# Minibinder variants against a Flavobacteriaceae histidine phosphatase

The target is a histidine phosphatase superfamily (Branch 1) protein from Flavobacteriaceae.

Target sequence, possibly a single domain: MTTFLILVFSLFSLGTPSGETTQEAMTTYYFIRHAEKDTSDPQDKDPKLTEIGLERAKKWAEVFKEVEFDLIYSSDFNRTRTTAKIIAESKEKEVDIYDPRKLNDAEFQKRSKGKKVLVVGHSNTNPHFVNLILEENRYKDIDEAESGSLFIVHVFPNGAKASEVLYIN

Starting binder: IDFSGPNGGNTPAEAARLQREFLEDYREEFREFQQAVAAVLEQAAREELTEELTAAFTKELERIHRMFPLRVMALIANYKNQ

In silico complex, binder last:
Amino acid sequence: MTTFLILVFSLFSLGTPSGETTQEAMTTYYFIRHAEKDTSDPQDKDPKLTEIGLERAKKWAEVFKEVEFDLIYSSDFNRTRTTAKIIAESKEKEVDIYDPRKLNDAEFQKRSKGKKVLVVGHSNTNPHFVNLILEENRYKDIDEAESGSLFIVHVFPNGAKASEVLYIN
Amino acid sequence: IDFSGPNGGNTPAEAARLQREFLEDYREEFREFQQAVAAVLEQAAREELTEELTAAFTKELERIHRMFPLRVMALIANYKNQ
Repeated sequence: MTTFLILVFSLFSLGTPSGETTQEAMTTYYFIRHAEKDTSDPQDKDPKLTEIGLERAKKWAEVFKEVEFDLIYSSDFNRTRTTAKIIAESKEKEVDIYDPRKLNDAEFQKRSKGKKVLVVGHSNTNPHFVNLILEENRYKDIDEAESGSLFIVHVFPNGAKASEVLYIN
Repeated sequence: IDFSGPNGGNTPAEAARLQREFLEDYREEFREFQQAVAAVLEQAAREELTEELTAAFTKELERIHRMFPLRVMALIANYKNQ
């Protein structure tokens, strides 16, 4: 019963008084792929970054020099954690691990609301994560040869959403 | 889904485990989907439906049906990385 009442109220709130809302902070997500991984051992299920990958992670730290992230997330792989940690060190931030089985769940949304959030993930899961935030099937998997993707996703207080993809190489 | 993993690095036992875990996660997503649909329909059955309430219930059902395949595709993408 309570779930239905909350749900119906939420639906009407989304459709009603945009001109009467107080200003609240926009949520901004930045999604990047892990940097180049070492593929020399096909038996290694969790390879580390190559030297080229380490240089790319440092480039990302420079690209984001002027962005003050509130939260930095990574999936739980060496390649994603190391990419995220290099960026996080320049900002004195911790790296939190997200659960890839629960992308954009209620807790993630609650923590992220009104904040600037970096997410370091994968060529396939990043576009799916973005699509879940947008609530539409907008993006496909990124080519495995492409290491420089950046999704920027805005969620406005009124529920409107915008996204863009850039390639920084 | 190919549970052999990137570059075929998973053993048959690891692949079988990942398949079982995927099916468990899929079943949970499907159960949550069914519960969300049932919750909307149960509330709609209790209401004196105005045109506005009918539109609101219809919109929420459409959202639930749109979100379920997105959640499944995200699960599939996760398991392709294993």

All structures and binding outcomes here are computed predictions, not measurements.

## Variant 1

What does A39I do in the binder's first helix? Predicted affinity falls sharply. Ala39 has no steady target contact, yet with isoleucine the binder cannot be placed reliably. The branched side chain may not fit, though the contacts do not show why. The starting design remains the incumbent, the best so far.

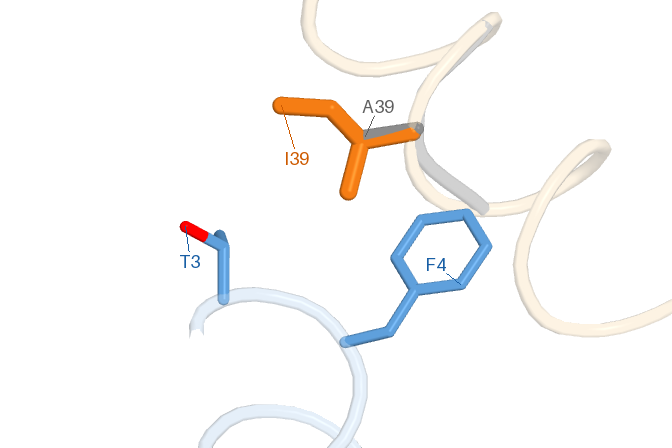
A39I overlaid on the earlier pose near target Thr3 and Phe4, with the old side chain gray, the new one orange and target residues blue. Each close-up shows one of several predicted models, with close polar atoms joined by dashes; the text follows the consensus of the predictions, so the two can differ.

## Variant 2

How does E21W+N81E fare? Computed binding goes up, and this becomes the incumbent. In the second helix, Asn81 hydrogen-bonds to target Asn124. Glu81 keeps that bond, adds one to target His122 and forms a salt bridge with target Arg79, despite the like charge of target Glu144 nearby.

The binder shifts, bringing its Ala74 against target Leu132 and loosening its Asn7 from target Pro42. Position 21 has no steady contact either way, so Glu81 is the likelier contributor, although neither change is tested alone.

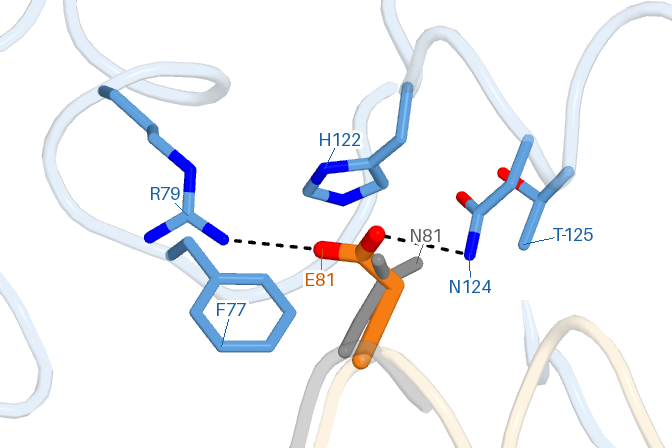
N81E with target Phe77, Arg79, His122, Asn124 and Thr125.

## Variant 3

What follows from Q35E+E81A? Predicted affinity decreases greatly, and no dependable pose emerges. Alanine lacks the carboxylate that links Glu81 to target Arg79, His122 and Asn124. Binder Gln35, in the first helix, has no steady contact, but adding a charge there could also matter.

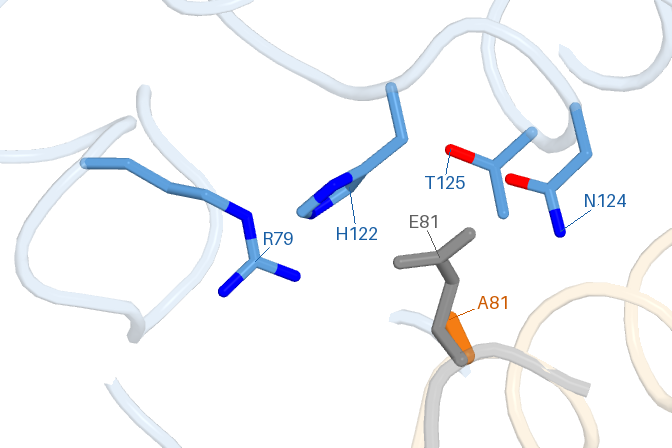
E81A overlaid on the earlier pose, with target Arg79, His122 and Asn124.

## Variant 4

Where does L70Q+E81Q lead? The variant is expected to be a much weaker binder, with an uncertain placement. Binder Leu70 rests against target Glu135, Glu136 and Asn137, and glutamine makes that surface more polar. Gln81 keeps glutamate's shape without the charge that pairs with target Arg79. Either loss could be responsible.

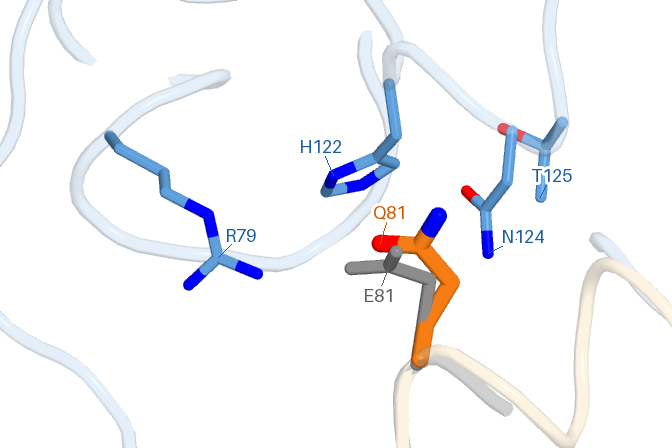
E81Q overlaid on the earlier pose, with target Arg79, His122 and Asn124.

## Variant 5

What happens with D25Y in the first helix? Computed binding goes down steeply. Binder Asp25 lies against target Arg101 and forms a salt bridge with it, whereas tyrosine yields no reliable complex. This single change suggests that a compact acid suits the arginine better than a large neutral ring.

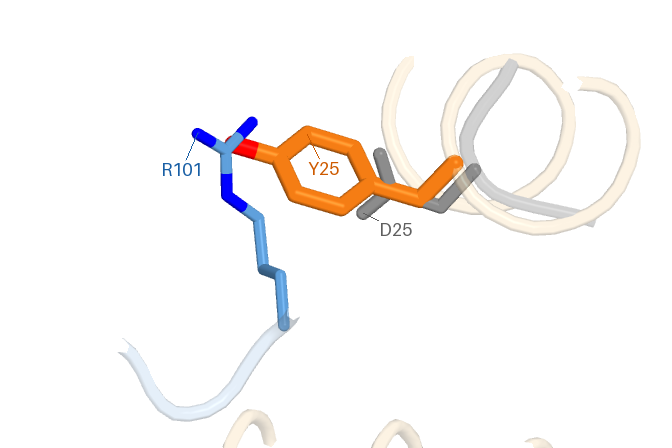
D25Y overlaid on the earlier pose, beside target Arg101.

## Variant 6

How does G9K+E29D compare? Predicted affinity falls far below the incumbent's, and the pose is unresolved. The backbone of Gly9, in a binder loop, hydrogen-bonds to target Lys45, so lysine here may bring two positive charges together. Binder Glu29 only grazes target Arg101, but shortening it may contribute too.

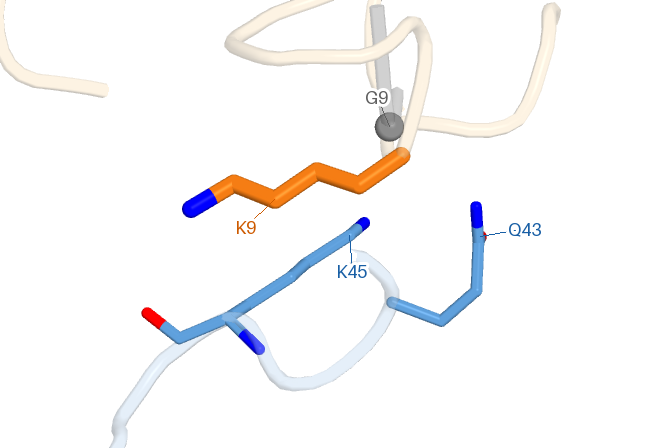
G9K overlaid on the earlier pose, with target Gln43 and Lys45.

## Variant 7

What comes of N10R+E14Q+L53F? Predicted affinity decreases sharply, leaving no trustworthy pose. Binder Asn10 hydrogen-bonds to target Lys45, and binder Glu14 forms a salt bridge with it. Adding a positive charge while removing a negative one plausibly disfavors that lysine. Phe53 also adds bulk where binder Leu53 meets target Leu14, so the cause cannot be isolated.

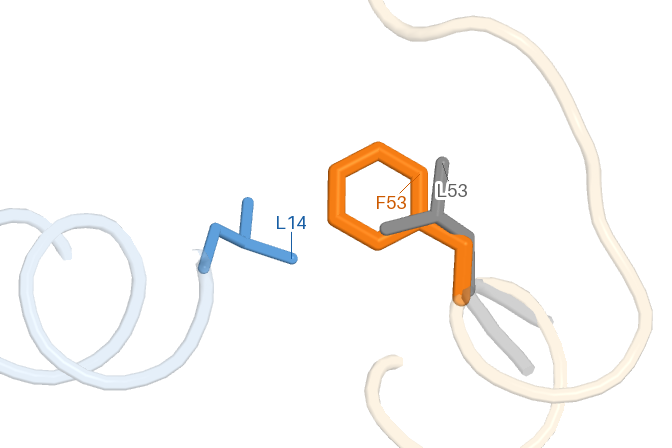
L53F overlaid on the earlier pose, beside target Leu14.

## Variant 8

What about Q35H+E81A? Computed binding again goes far down, with no settled placement. Two different replacements for binder Gln35 now give the same result alongside Ala81. That points toward the shared loss of Glu81's salt bridge and hydrogen bonds, without proving it.

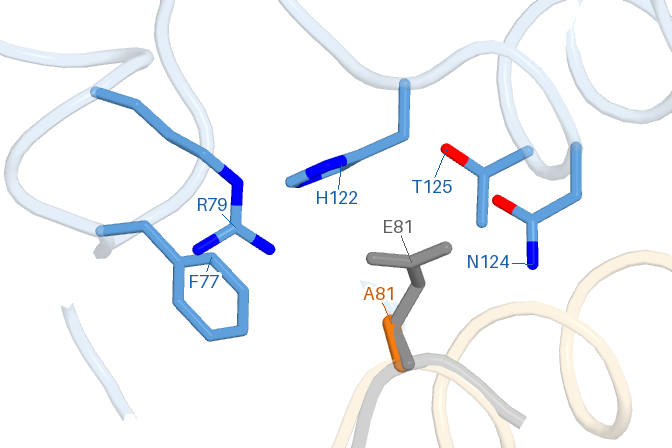
E81A overlaid on the earlier pose, with target Phe77, Arg79, His122 and Asn124.

## Variant 9

What does R66Y+M67A do in the second helix? A much weaker binder is expected, and its position is unclear. Binder Met67 sits against target Leu132 and Glu135, while binder Arg66 only brushes that glutamate. Alanine probably gives up useful hydrophobic packing, though trading arginine's charge for a ring may also cost something.

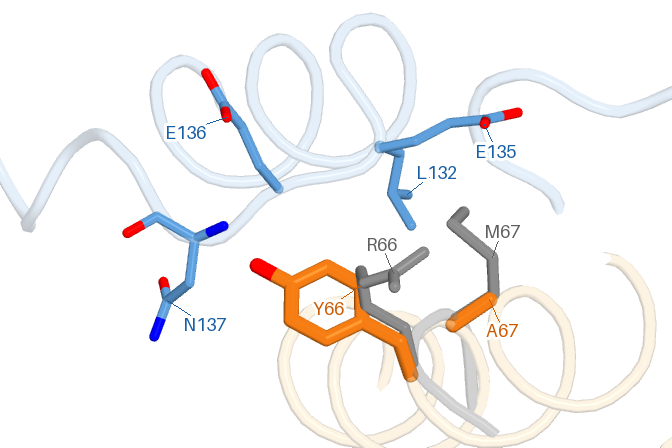
R66Y+M67A overlaid on the earlier pose, with target Leu132, Glu135, Glu136 and Asn137.

## Variant 10

How does N7I+E60M+Q82W turn out? Predicted affinity falls steeply, and no convincing complex forms. Binder loop residues Asn7 and Gln82 make only glancing contact with target Pro42 and Phe77, respectively, and binder Glu60 has no steady partner. All three become more hydrophobic, but these sparse contacts do not explain the loss.

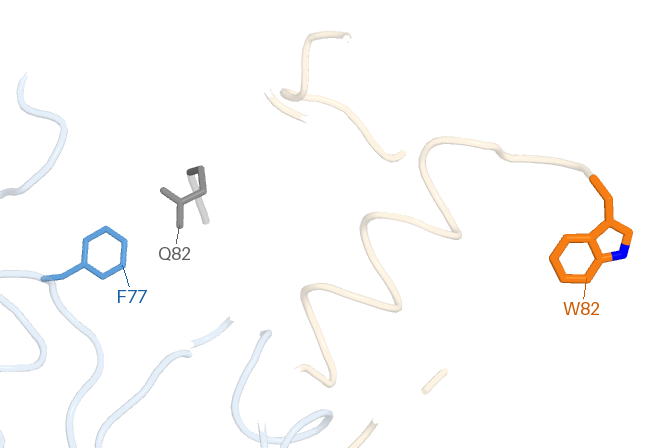
Q82W overlaid on the earlier pose, beside target Phe77.

## Variant 11

What is the effect of G9N+Q35A+N78A? Predicted affinity rises, and all three changes carry forward. Asn9 trades glycine's backbone bond to target Lys45 for packing against it, and both Asn9 and binder Asn7 hydrogen-bond to the backbone of target Pro42. Ala78 keeps asparagine's contact with target Pro100 and adds target Arg101.

As the pose shifts, binder Tyr79 meets that arginine, binder Asp25 loses its packing there, and binder Glu81 moves away from target Glu144. Position 35 still has no steady contact. The loop bonds and the small nonpolar residue at 78 are both plausible contributors.

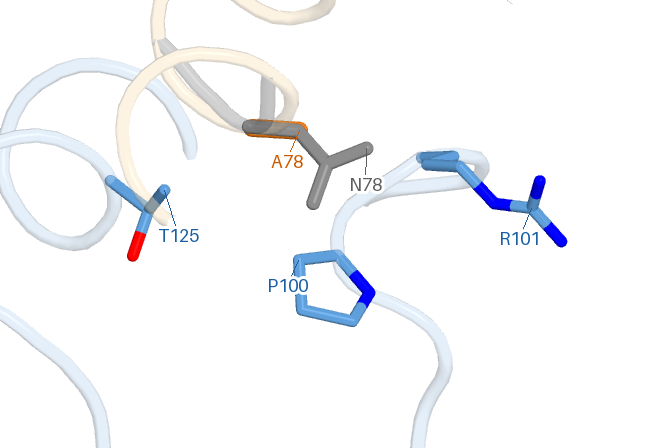
N78A with target Pro100, Arg101 and Thr125.

## Variant 12

Where does N9G+M73E leave the design? Computed binding goes down. In a shifted pose, Gly9 only skims target Lys45, and both loop bonds to target Pro42 disappear. In the second helix, Met73 leans on target His128, whereas the more polar Glu73 scarcely reaches it. Either site could account for the decline.

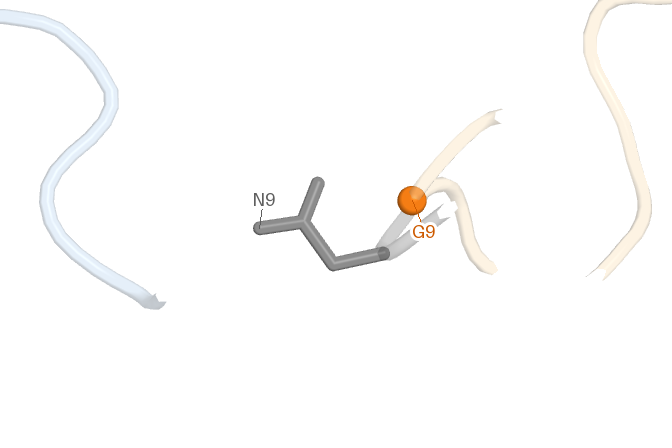
N9G, with the old binder overlaid on the new pose.

## Variant 13

What happens with L70M+A77H+E81Y in the second helix? Predicted affinity decreases. Met70 keeps leucine's partners and adds target Asn131 and Leu132, but the pose moves and binder Ala74 leaves that leucine. His77 retains alanine's backbone bond to target Asn124 while losing its packing on target Asn124 and Thr125.

Tyr81 gives up glutamate's salt bridge and hydrogen bonds, although binder Gln82 gains a backbone bond to target Arg79. The losses apparently outweigh the gains.

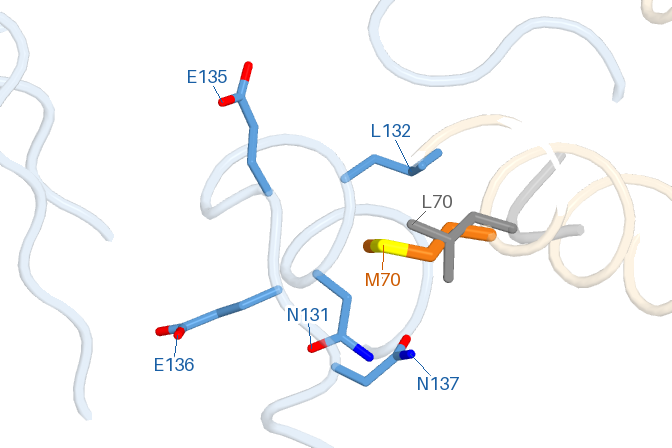
L70M with target Asn131, Leu132, Glu135, Glu136 and Asn137.

## Variant 14

What does Q82M do at the binder's C-terminus? Predicted affinity increases, making this the incumbent. Gln82 has no steady contact, and Met82 only grazes target Arg101. Elsewhere, binder Leu53 gains hydrophobic packing with target Phe12. The benefit may be indirect, since the local contacts explain little.

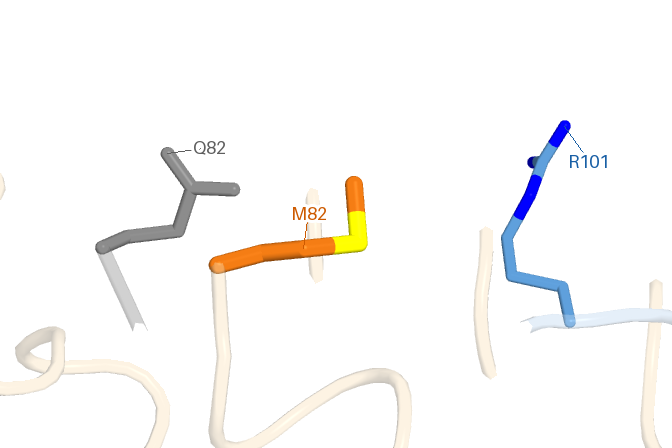
Q82M beside target Arg101.

## Variant 15

How does A77I fare? Computed binding goes down sharply. Like Ala77, Ile77 touches target Asn124, Thr125 and His128, but its backbone bond to that asparagine is gone. The binder shifts, and its Leu53, Glu60 and Leu70 lose their packing on target Phe12, Leu11 and Glu135, respectively. Histidine keeps the bond in variant 13, so branching close to the backbone may matter more than size alone.

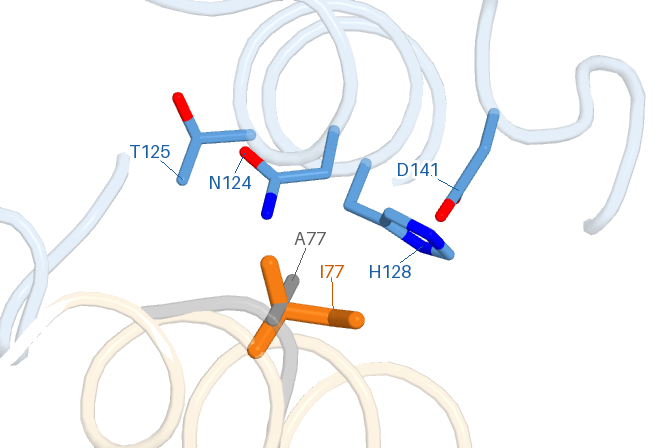
A77I with target Asn124, Thr125, His128 and Asp141.

## Variant 16

What results from N9S+A39W+M67K? This is expected to be a far weaker binder, with no reliable pose. Serine may fall short of Asn9's bond to target Pro42. Tryptophan adds bulk where Ala39 lightly touches target Phe4, and lysine puts a charge where Met67 meets target Leu132. Any of the three could hurt.

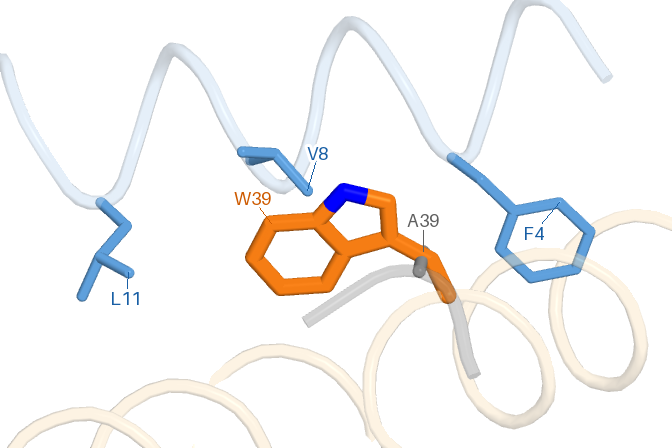
A39W overlaid on the earlier pose, with target Phe4, Val8 and Leu11.

## What the target wants

Variant 14 is the best overall, carrying G9N+E21W+Q35A+N78A+N81E+Q82M. Its predicted affinity is far above the starting design's, and its interface is modelled with confidence.

Final binder: IDFSGPNGNNTPAEAARLQRWFLEDYREEFREFQAAVAAVLEQAAREELTEELTAAFTKELERIHRMFPLRVMALIAAYKEM

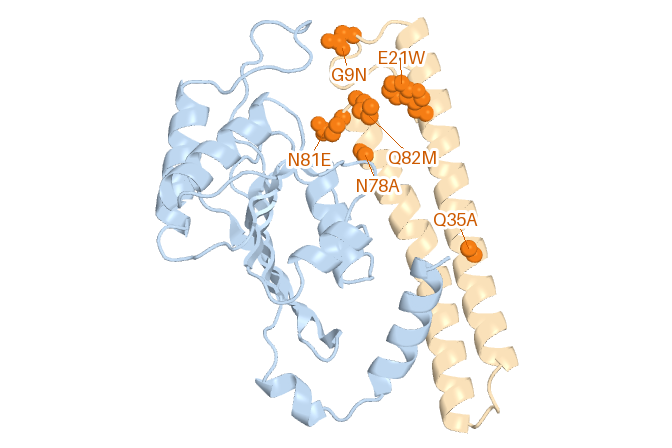
The final complex, with the target pale blue, the binder pale orange and side chains that differ from the start as orange spheres.

The predictions favor acidic binder residues facing the target's basic ones: Glu81 with target Arg79, Asp25 with target Arg101, and Glu14 with target Lys45. Glu81 also bonds to target His122 and Asn124, and appears to tolerate target Glu144, which is close again in the final pose. In the binder's loop, they favor asparagines at 7, 9 and 10 for hydrogen bonds to target Pro42 and Lys45.

Along the binder's second helix, they favor nonpolar packing: Leu53 and Phe57 around target Phe12, Met67 and Leu70 along the target stretch from Leu132 to Asn137, and small alanines at 77 and 78. Methionine is preferred to glutamine at 82, for unclear reasons.

The clearest things to avoid, each tested alone, are isoleucine at binder position 39 or 77 and tyrosine at 25. Less directly, the predictions for combined changes argue against removing Glu81's charge, replacing Met67 with a small or charged residue, and adding positive charge near target Lys45.